Q: The target is a glutaredoxin-like protein from Heteroscleromorpha, possibly a single domain of it: MAARFLSSFSRQLPVLTFFTKQGGCSLCEEARTILDKYKDQFVYEEVCIDTSEGAKWYEAYKHDIPVLHINGRYLMKHRINEDKLLEALSSK

The starting binder is a nanobody: QVQLQESGGGLVQAGGSLRLSCAVSGIDVRDYYMYWYRQAPGKQRELVAIIGLTSRTAYADSAKGRFTISRDNTKNTVYLQMDNLKPEDTAVYYCNALENDLDYWGQGTQVTVSS

Folding the sequences together gives this model.
């Protein structure tokens, strides 16, 4: 039985903020590879904490990179837990 | 003290436009995720639009293509441009600022769209 597309288009994509740093971050590269698998499920933004634009977050996150927020709320750090990510994307 | 003050609401005919403003004091809008929410009578508050830390935006499907969120960092102000308004857009519109677990809310501005 083929399901018809639902008429509801009110579901929105969350904003995912990826906090990273310039160069030399293998955990950041690993995280990006995982995030790319789900890129159609969020609006991606990237904040580089060691640039002038991201400097506000440097002291908070310099030892935690990479850090992920979903809709402005902290979700996880370092390595991506895909089950946790998918749960966050589906619950919002 | 942090204050978010919405303005620009009012009565408008269907098909018309309004621009809502959220003037912010006590925090820098560049450092916060900024949101517009709305609540119609008897309904739950719903998200309308988001502008993130790098000015990436997202919209509820009901707003996409008609509403535009923006901010002016020099005025510390966030806007919601609402075009092609429909009676279904009638609601109190709220501005919200979020950093981590700290939420700040405005008092809301009424938008009424007559048919």
């Amino acid at each position: 039985m083929a399901a018809r597309f639902l008429s509801s288009f009110s579901r929105q994509l969350p904003v995912l903020t990826f906090f990273t740093k310039q160069g030399g971050c293998s955990l950041c590269e690993e995280a990006r590879t995982i995030l790319d698998k789900y890129k159609d499920q969020f609006v991606y933004e990237e904040v580089c904490i060691d640039t002038s634009e991201g400097a506000k977050w440097y002291e908070a996150y310099k030892h935690d990179i990479p850090v992920l927020h979903i809709n402005g709320r902290y979700l996880m750090k370092h390595r991506i837990n895909e089950d946790k990510l998918l749960e966050a994307l589906s619950s919002k | 003290q942090v204050q978010l003050q919405e303005s620009g609401g009012g009565l408008v005919q269907a098909g018309g436009s309004l621009r809502l403003s959220c003037a912010v004091s006590g925090i820098d809008v560049r450092d916060y995720y900024m949101y517009w929410y709305r609540q119609a009578p008897g309904k739950q508050r719903e998200l309308v639009a988001i502008i993130g830390l790098t000015s990436r935006t997202a919209y509820a499907d009901s707003a996409k293509g008609r509403f535009t969120i923006s901010r002016d960092n020099t005025k510390n102000t966030v806007y919601l441009q609402m075009d092609n308004l429909k009676p279904e857009d009638t609601a109190v519109y709220y501005c919200n600022a979020l950093e981590n677990d700290l939420d700040y809310w405005g008092q809301g501005t009424q938008v009424t769209v007559s048919s």

Where does it sit?

A: Against the target's strands and neighbouring helices and loops. All structures and binding effects here are computed, not measured. Numbering runs sequentially along each chain, and "the parent" means the best design so far.

Q: In CDR2, T54 hydrogen-bonds to target E45 through both backbone and side chain. Does T to P at position 54 weaken binding?

A: Yes, predicted binding falls sharply, and no reliable pose emerges. Proline lacks both the amide hydrogen and the hydroxyl, probably leaving E45 unpartnered.

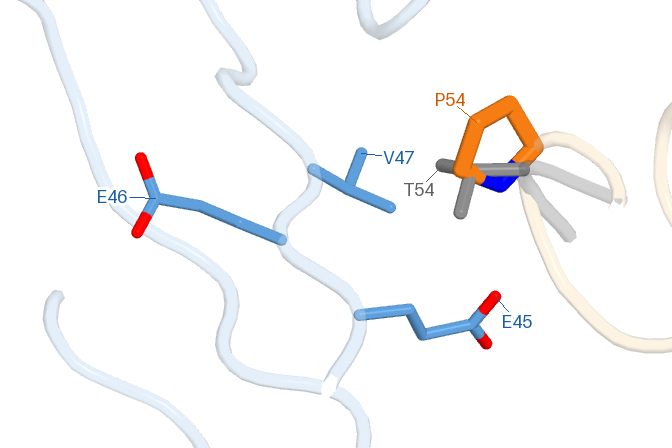
T to P at position 54, overlaid on the parent's pose, with the old side chain gray, the new orange, and target E45, E46 and V47 blue. The close-ups each come from a single predicted structure, whose polar contacts are dashed; the description keeps to bonds found in a majority of the models.

Q: Neighbouring L53 nestles against target F19, V47 and W57, its backbone bonding to E45. Which way does L to R at position 53 shift affinity?

A: Downward; affinity likely drops steeply. The binder cannot be placed confidently, presumably because this hydrophobic patch resists burying a charge.

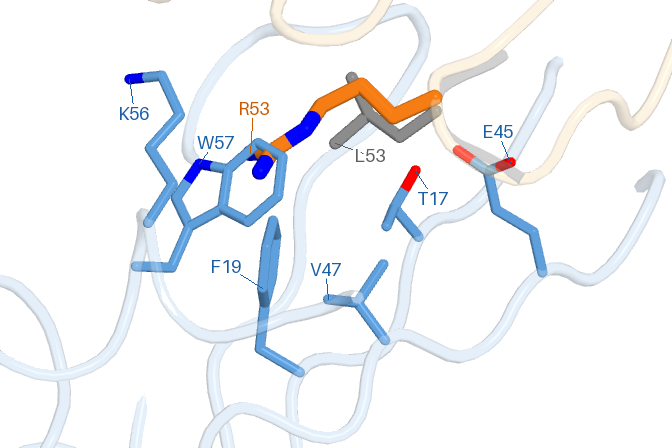
L to R at position 53, overlaid on the parent's pose, near target F19, V47 and W57.

Q: CDR1's D31 touches target K56, while CDR3's L102 has no lasting contact. True or false: D to F at position 31 with L to D at position 102 would favor binding.

A: True, as modelled, and this becomes the parent. F31 lies against target K56 and W57, while D102 stays free. Binder E99 and N100 gain hydrogen bonds to target W57 and the Y74 backbone, respectively. Aromatic packing plausibly helps, but neither mutation is tested alone.

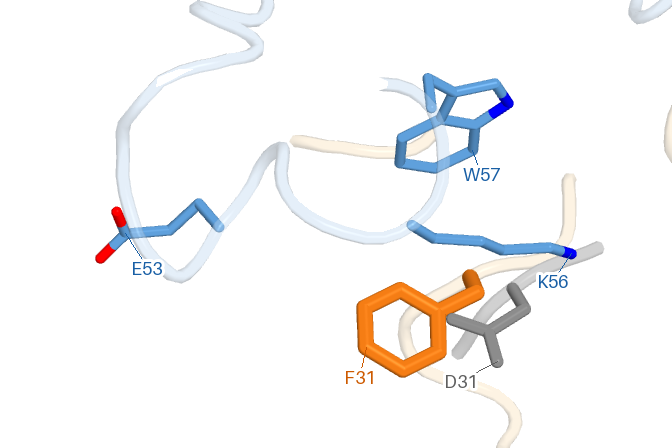
D to F at position 31, near target E53, K56 and W57.

Q: In CDR2, G52 grazes target E45, and R56 touches target V43 and bonds to the Y44 backbone. In which direction do G to Y at position 52 and R to K at position 56 push binding?

A: Far downward in the prediction, with no dependable pose. Tyrosine may crowd the target strand, though lysine could share the blame.

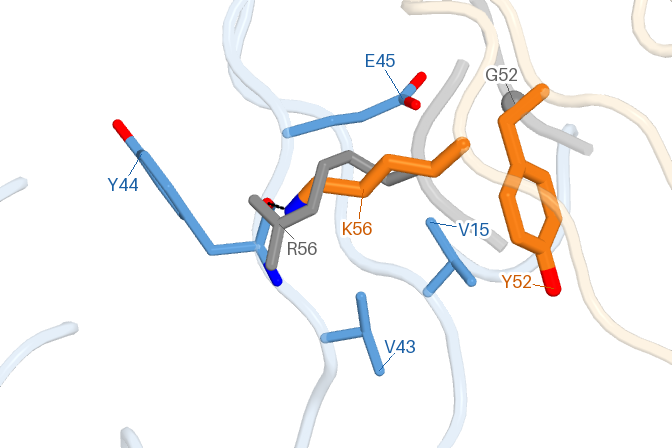
G to Y at position 52 and R to K at position 56, near target V43, Y44 and E45.

Q: CDR1's Y35 bonds to the target's N71 backbone, and CDR3's N100 to target Y61, G72, R73 and Y74. Might Y to N at position 35 with N to H at position 100 bind more poorly?

A: No; binding should be similar, and the parent stays. N35 loses contact and H100 only brushes Y61. New contacts, including binder Y33 against target H69 and binder I50 against target N71, may compensate.

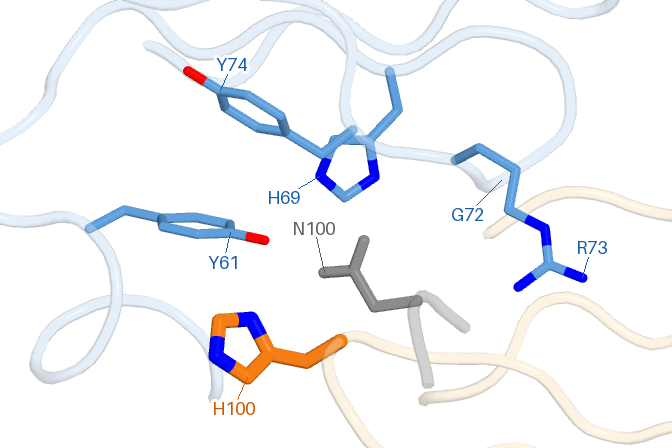
N to H at position 100, near target Y61, G72, R73 and Y74.

Q: CDR2's A58 just reaches target Q12, L13, V15 and V43. Does A to E at position 58 weaken binding?

A: No, it strengthens predicted binding and is kept. E58 rests against Q12, L13 and V43 and hydrogen-bonds to the L13 backbone. Its length probably brings a polar tip within reach of that loop.

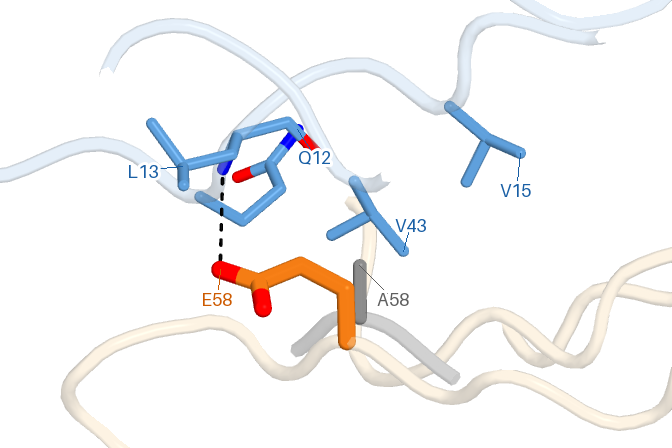
A to E at position 58, near target Q12, L13 and V43.

Q: Next door, T57 skims target V43. Predict how T to Q at position 57 shifts affinity.

A: Downward; affinity likely drops greatly. Q57 makes no persistent contact, but losing so light a touch hardly explains the result.

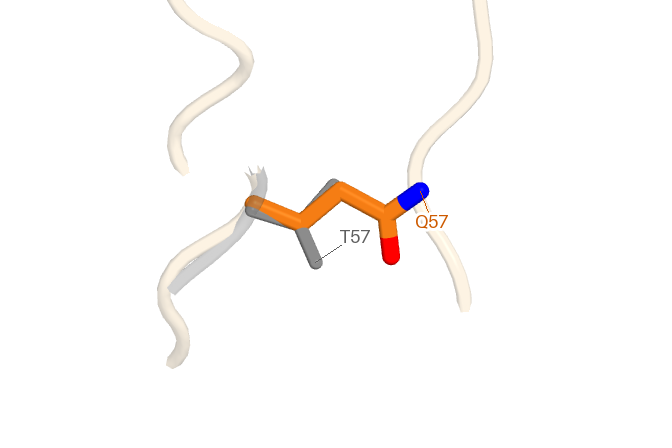
T to Q at position 57, with no target residue close enough to draw.

Q: E58 now contacts target Q12, L13 and V43. True or false: E to N at position 58 would favor binding.

A: False; it is predicted to disfavor binding strongly. N58 keeps the L13 backbone bond and V43 contact but loses packing against Q12 and L13, suggesting that length or charge matters too.

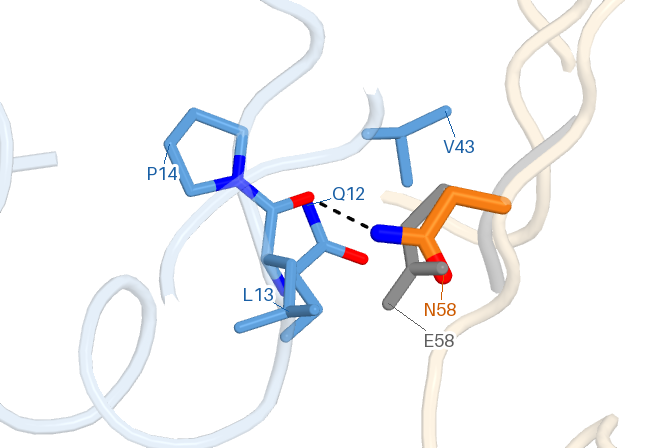
E to N at position 58, near target Q12, L13 and V43.

Q: Binder R56 lies across target V43 and E45, bonding to the Y44 backbone. In which direction does R to V at position 56 push binding?

A: Upward, as computed, giving a new parent. V56 retains the packing without the hydrogen bond. Compact valine may cover this strand with less flexibility to surrender.

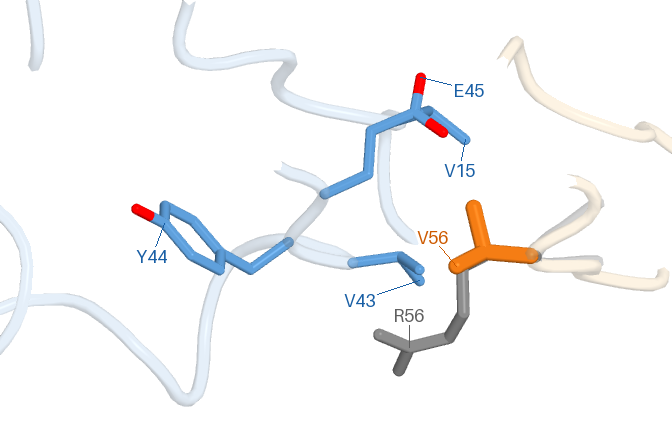
R to V at position 56, near target V43, Y44 and E45.

Q: Binder G52 scarcely meets target E45. Might G to F at position 52, alone, bind more poorly?

A: Yes, much poorer binding is expected. F52 presses on target V15, V43 and E45, but binder Y33 loses its packing on target T17 and bond to H69, and binder I50 leaves V15. The ring seems to displace useful neighbours.

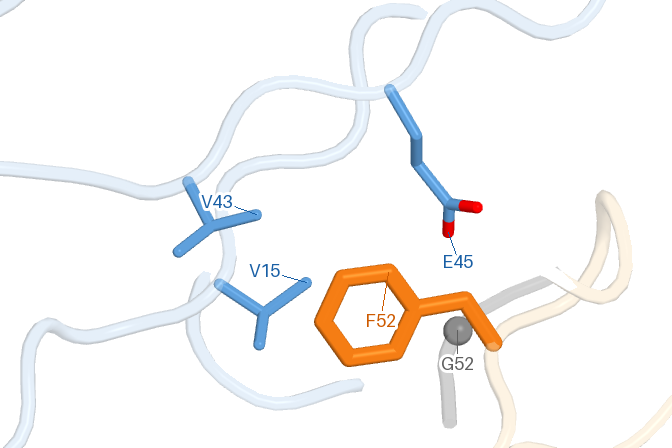
G to F at position 52, near target V15, V43 and E45.

Q: CDR3's E99 forms a salt bridge with target K56 and both touches and hydrogen-bonds to W57. Does E to I at position 99 weaken binding?

A: Yes, severely, according to the prediction. I99 holds no contact, and binder N100 loses bonds to target Y61, G72 and Y74. Glutamate's polar links may steady the whole loop.

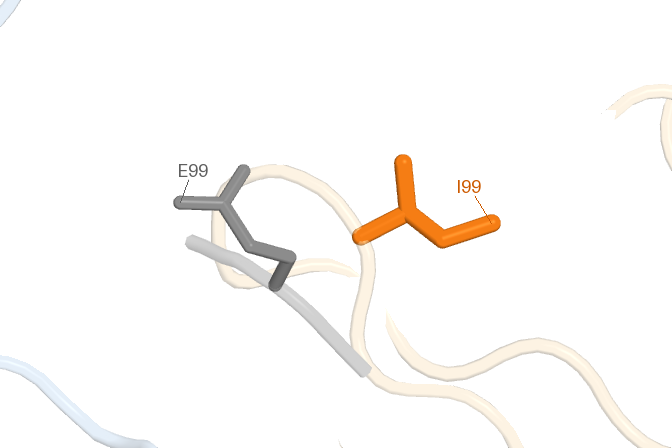
E to I at position 99, with the parent overlaid on the new pose and no target residue close enough to draw.

Q: Also in CDR3, D103 pairs with target R73. Predict how D to W at position 103 shifts affinity.

A: Downward; a large drop is likely. W103 finds no stable partner, and binder Y33 and N100 lose bonds to target H69 and Y61, respectively. A neutral ring apparently cannot replace the salt bridge.

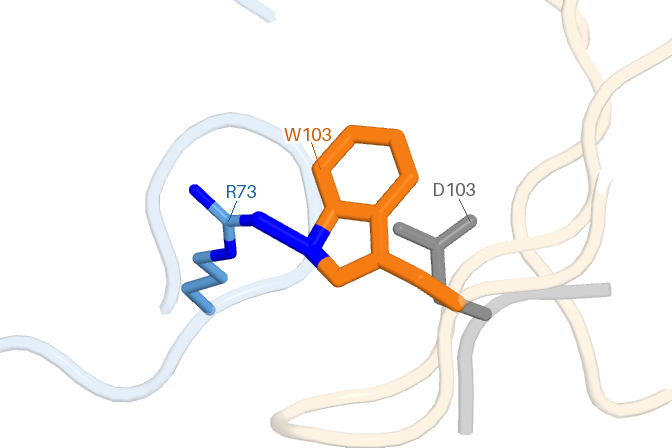
D to W at position 103, near target R73.

Q: Binder L53 still sits against target F19, V47 and W57. True or false: L to Q at position 53 would favor binding.

A: False; modelled binding is far worse, with no trustworthy pose. Since neutral glutamine fails as arginine does, lost hydrophobic packing is the likelier shared cause.

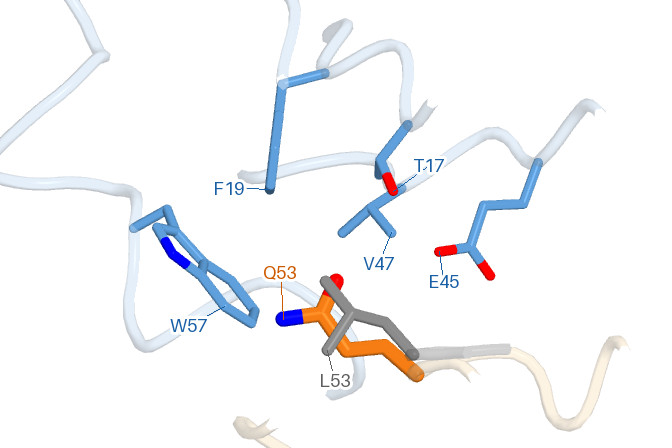
L to Q at position 53, overlaid on the parent's pose, near target F19, V47 and W57.

Q: Binder T54 bonds to target E45, and binder V56 covers target V43 and E45. In which direction do T to Y at position 54 and V to Y at position 56 push binding?

A: Steeply downward, by prediction, leaving the pose uncertain. The rings may be too bulky here, though their effects cannot be separated.

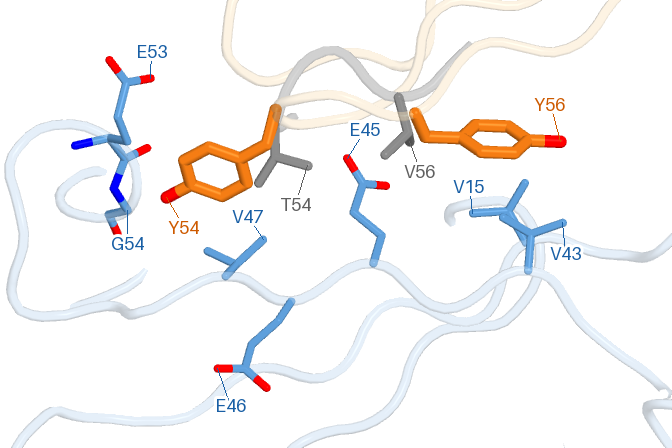
T to Y at position 54 and V to Y at position 56, near target V43, E45 and V47.

Q: Might T to H at position 54, replacing that same partner of target E45, bind more poorly?

A: Yes, far poorer binding is expected, and no convincing pose appears. Histidine can donate hydrogen bonds, so threonine's size and geometry probably matter as well.

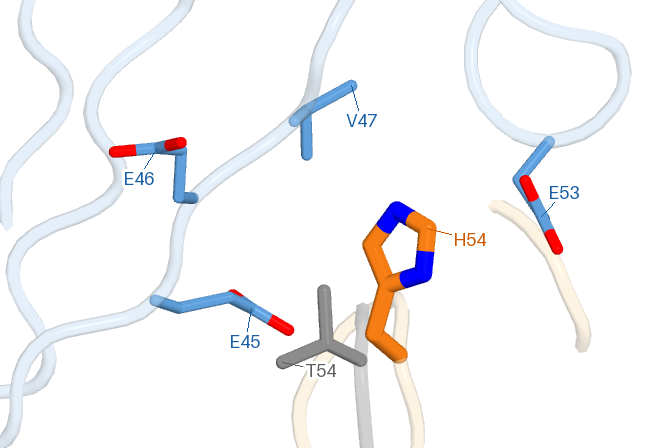
T to H at position 54, near target E45, E46 and V47.

Q: CDR1's Y33 bonds to target T17 and H69 and leans on T17 and G72; binder E58 contacts target Q12, L13 and V43. Does Y to N at position 33 with E to M at position 58 weaken binding?

A: Yes, predicted binding weakens greatly. N33 merely brushes target V15, E45 and G72, while M58 keeps the packing but loses the L13 backbone bond. Either loss could be responsible.

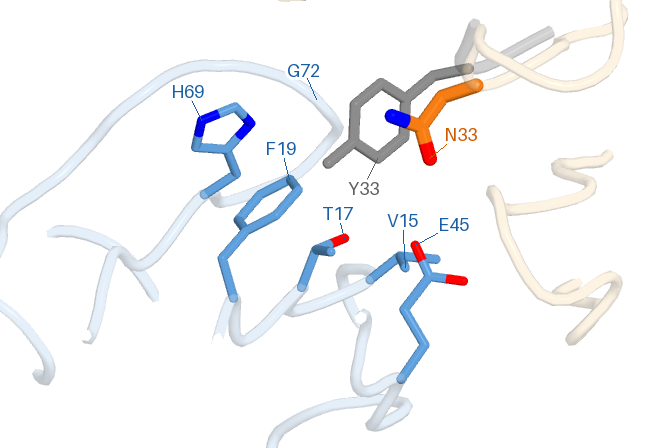
Y to N at position 33, near target T17, H69 and G72.

Q: Which design comes out best?

A: The one carrying F31, V56, E58 and D102, predicted to bind far better than the start, with a confidently modelled interface: QVQLQESGGGLVQAGGSLRLSCAVSGIDVRFYYMYWYRQAPGKQRELVAIIGLTSVTEYADSAKGRFTISRDNTKNTVYLQMDNLKPEDTAVYYCNALENDDDYWGQGTQVTVSS

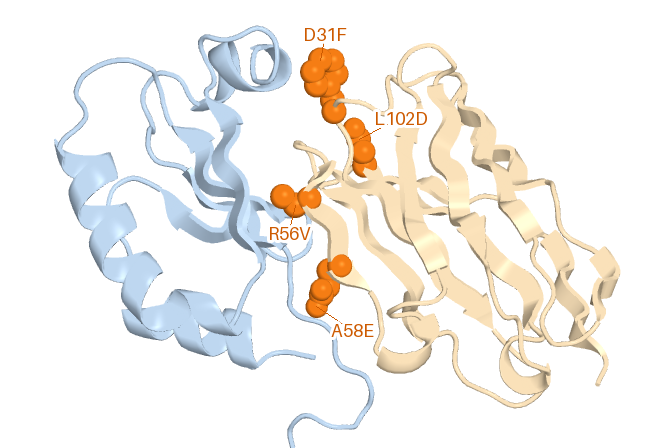
The final complex, with the target pale blue, the binder pale orange and the mutated side chains as orange spheres.

Q: What does this target want from a binder?

A: The predictions favor a closely fitting CDR2: tiny G52, hydrophobic L53 against target F19, V47 and W57, and small, hydrogen-bonding T54 at target E45. Compact V56 suits the strand, and long, polar E58 reaches the target's L13 backbone.

In CDR3, they favor acidic E99 and D103 opposite target K56 and R73. In CDR1, aromatic F31 and Y33 appear useful, although both are judged only through paired mutations.

They argue against bulky rings at binder positions 52 and 54, proline at 54, polar residues at 53, glutamine at 57, shorter side chains at 58, and hydrophobic replacements for the salt-bridging acids.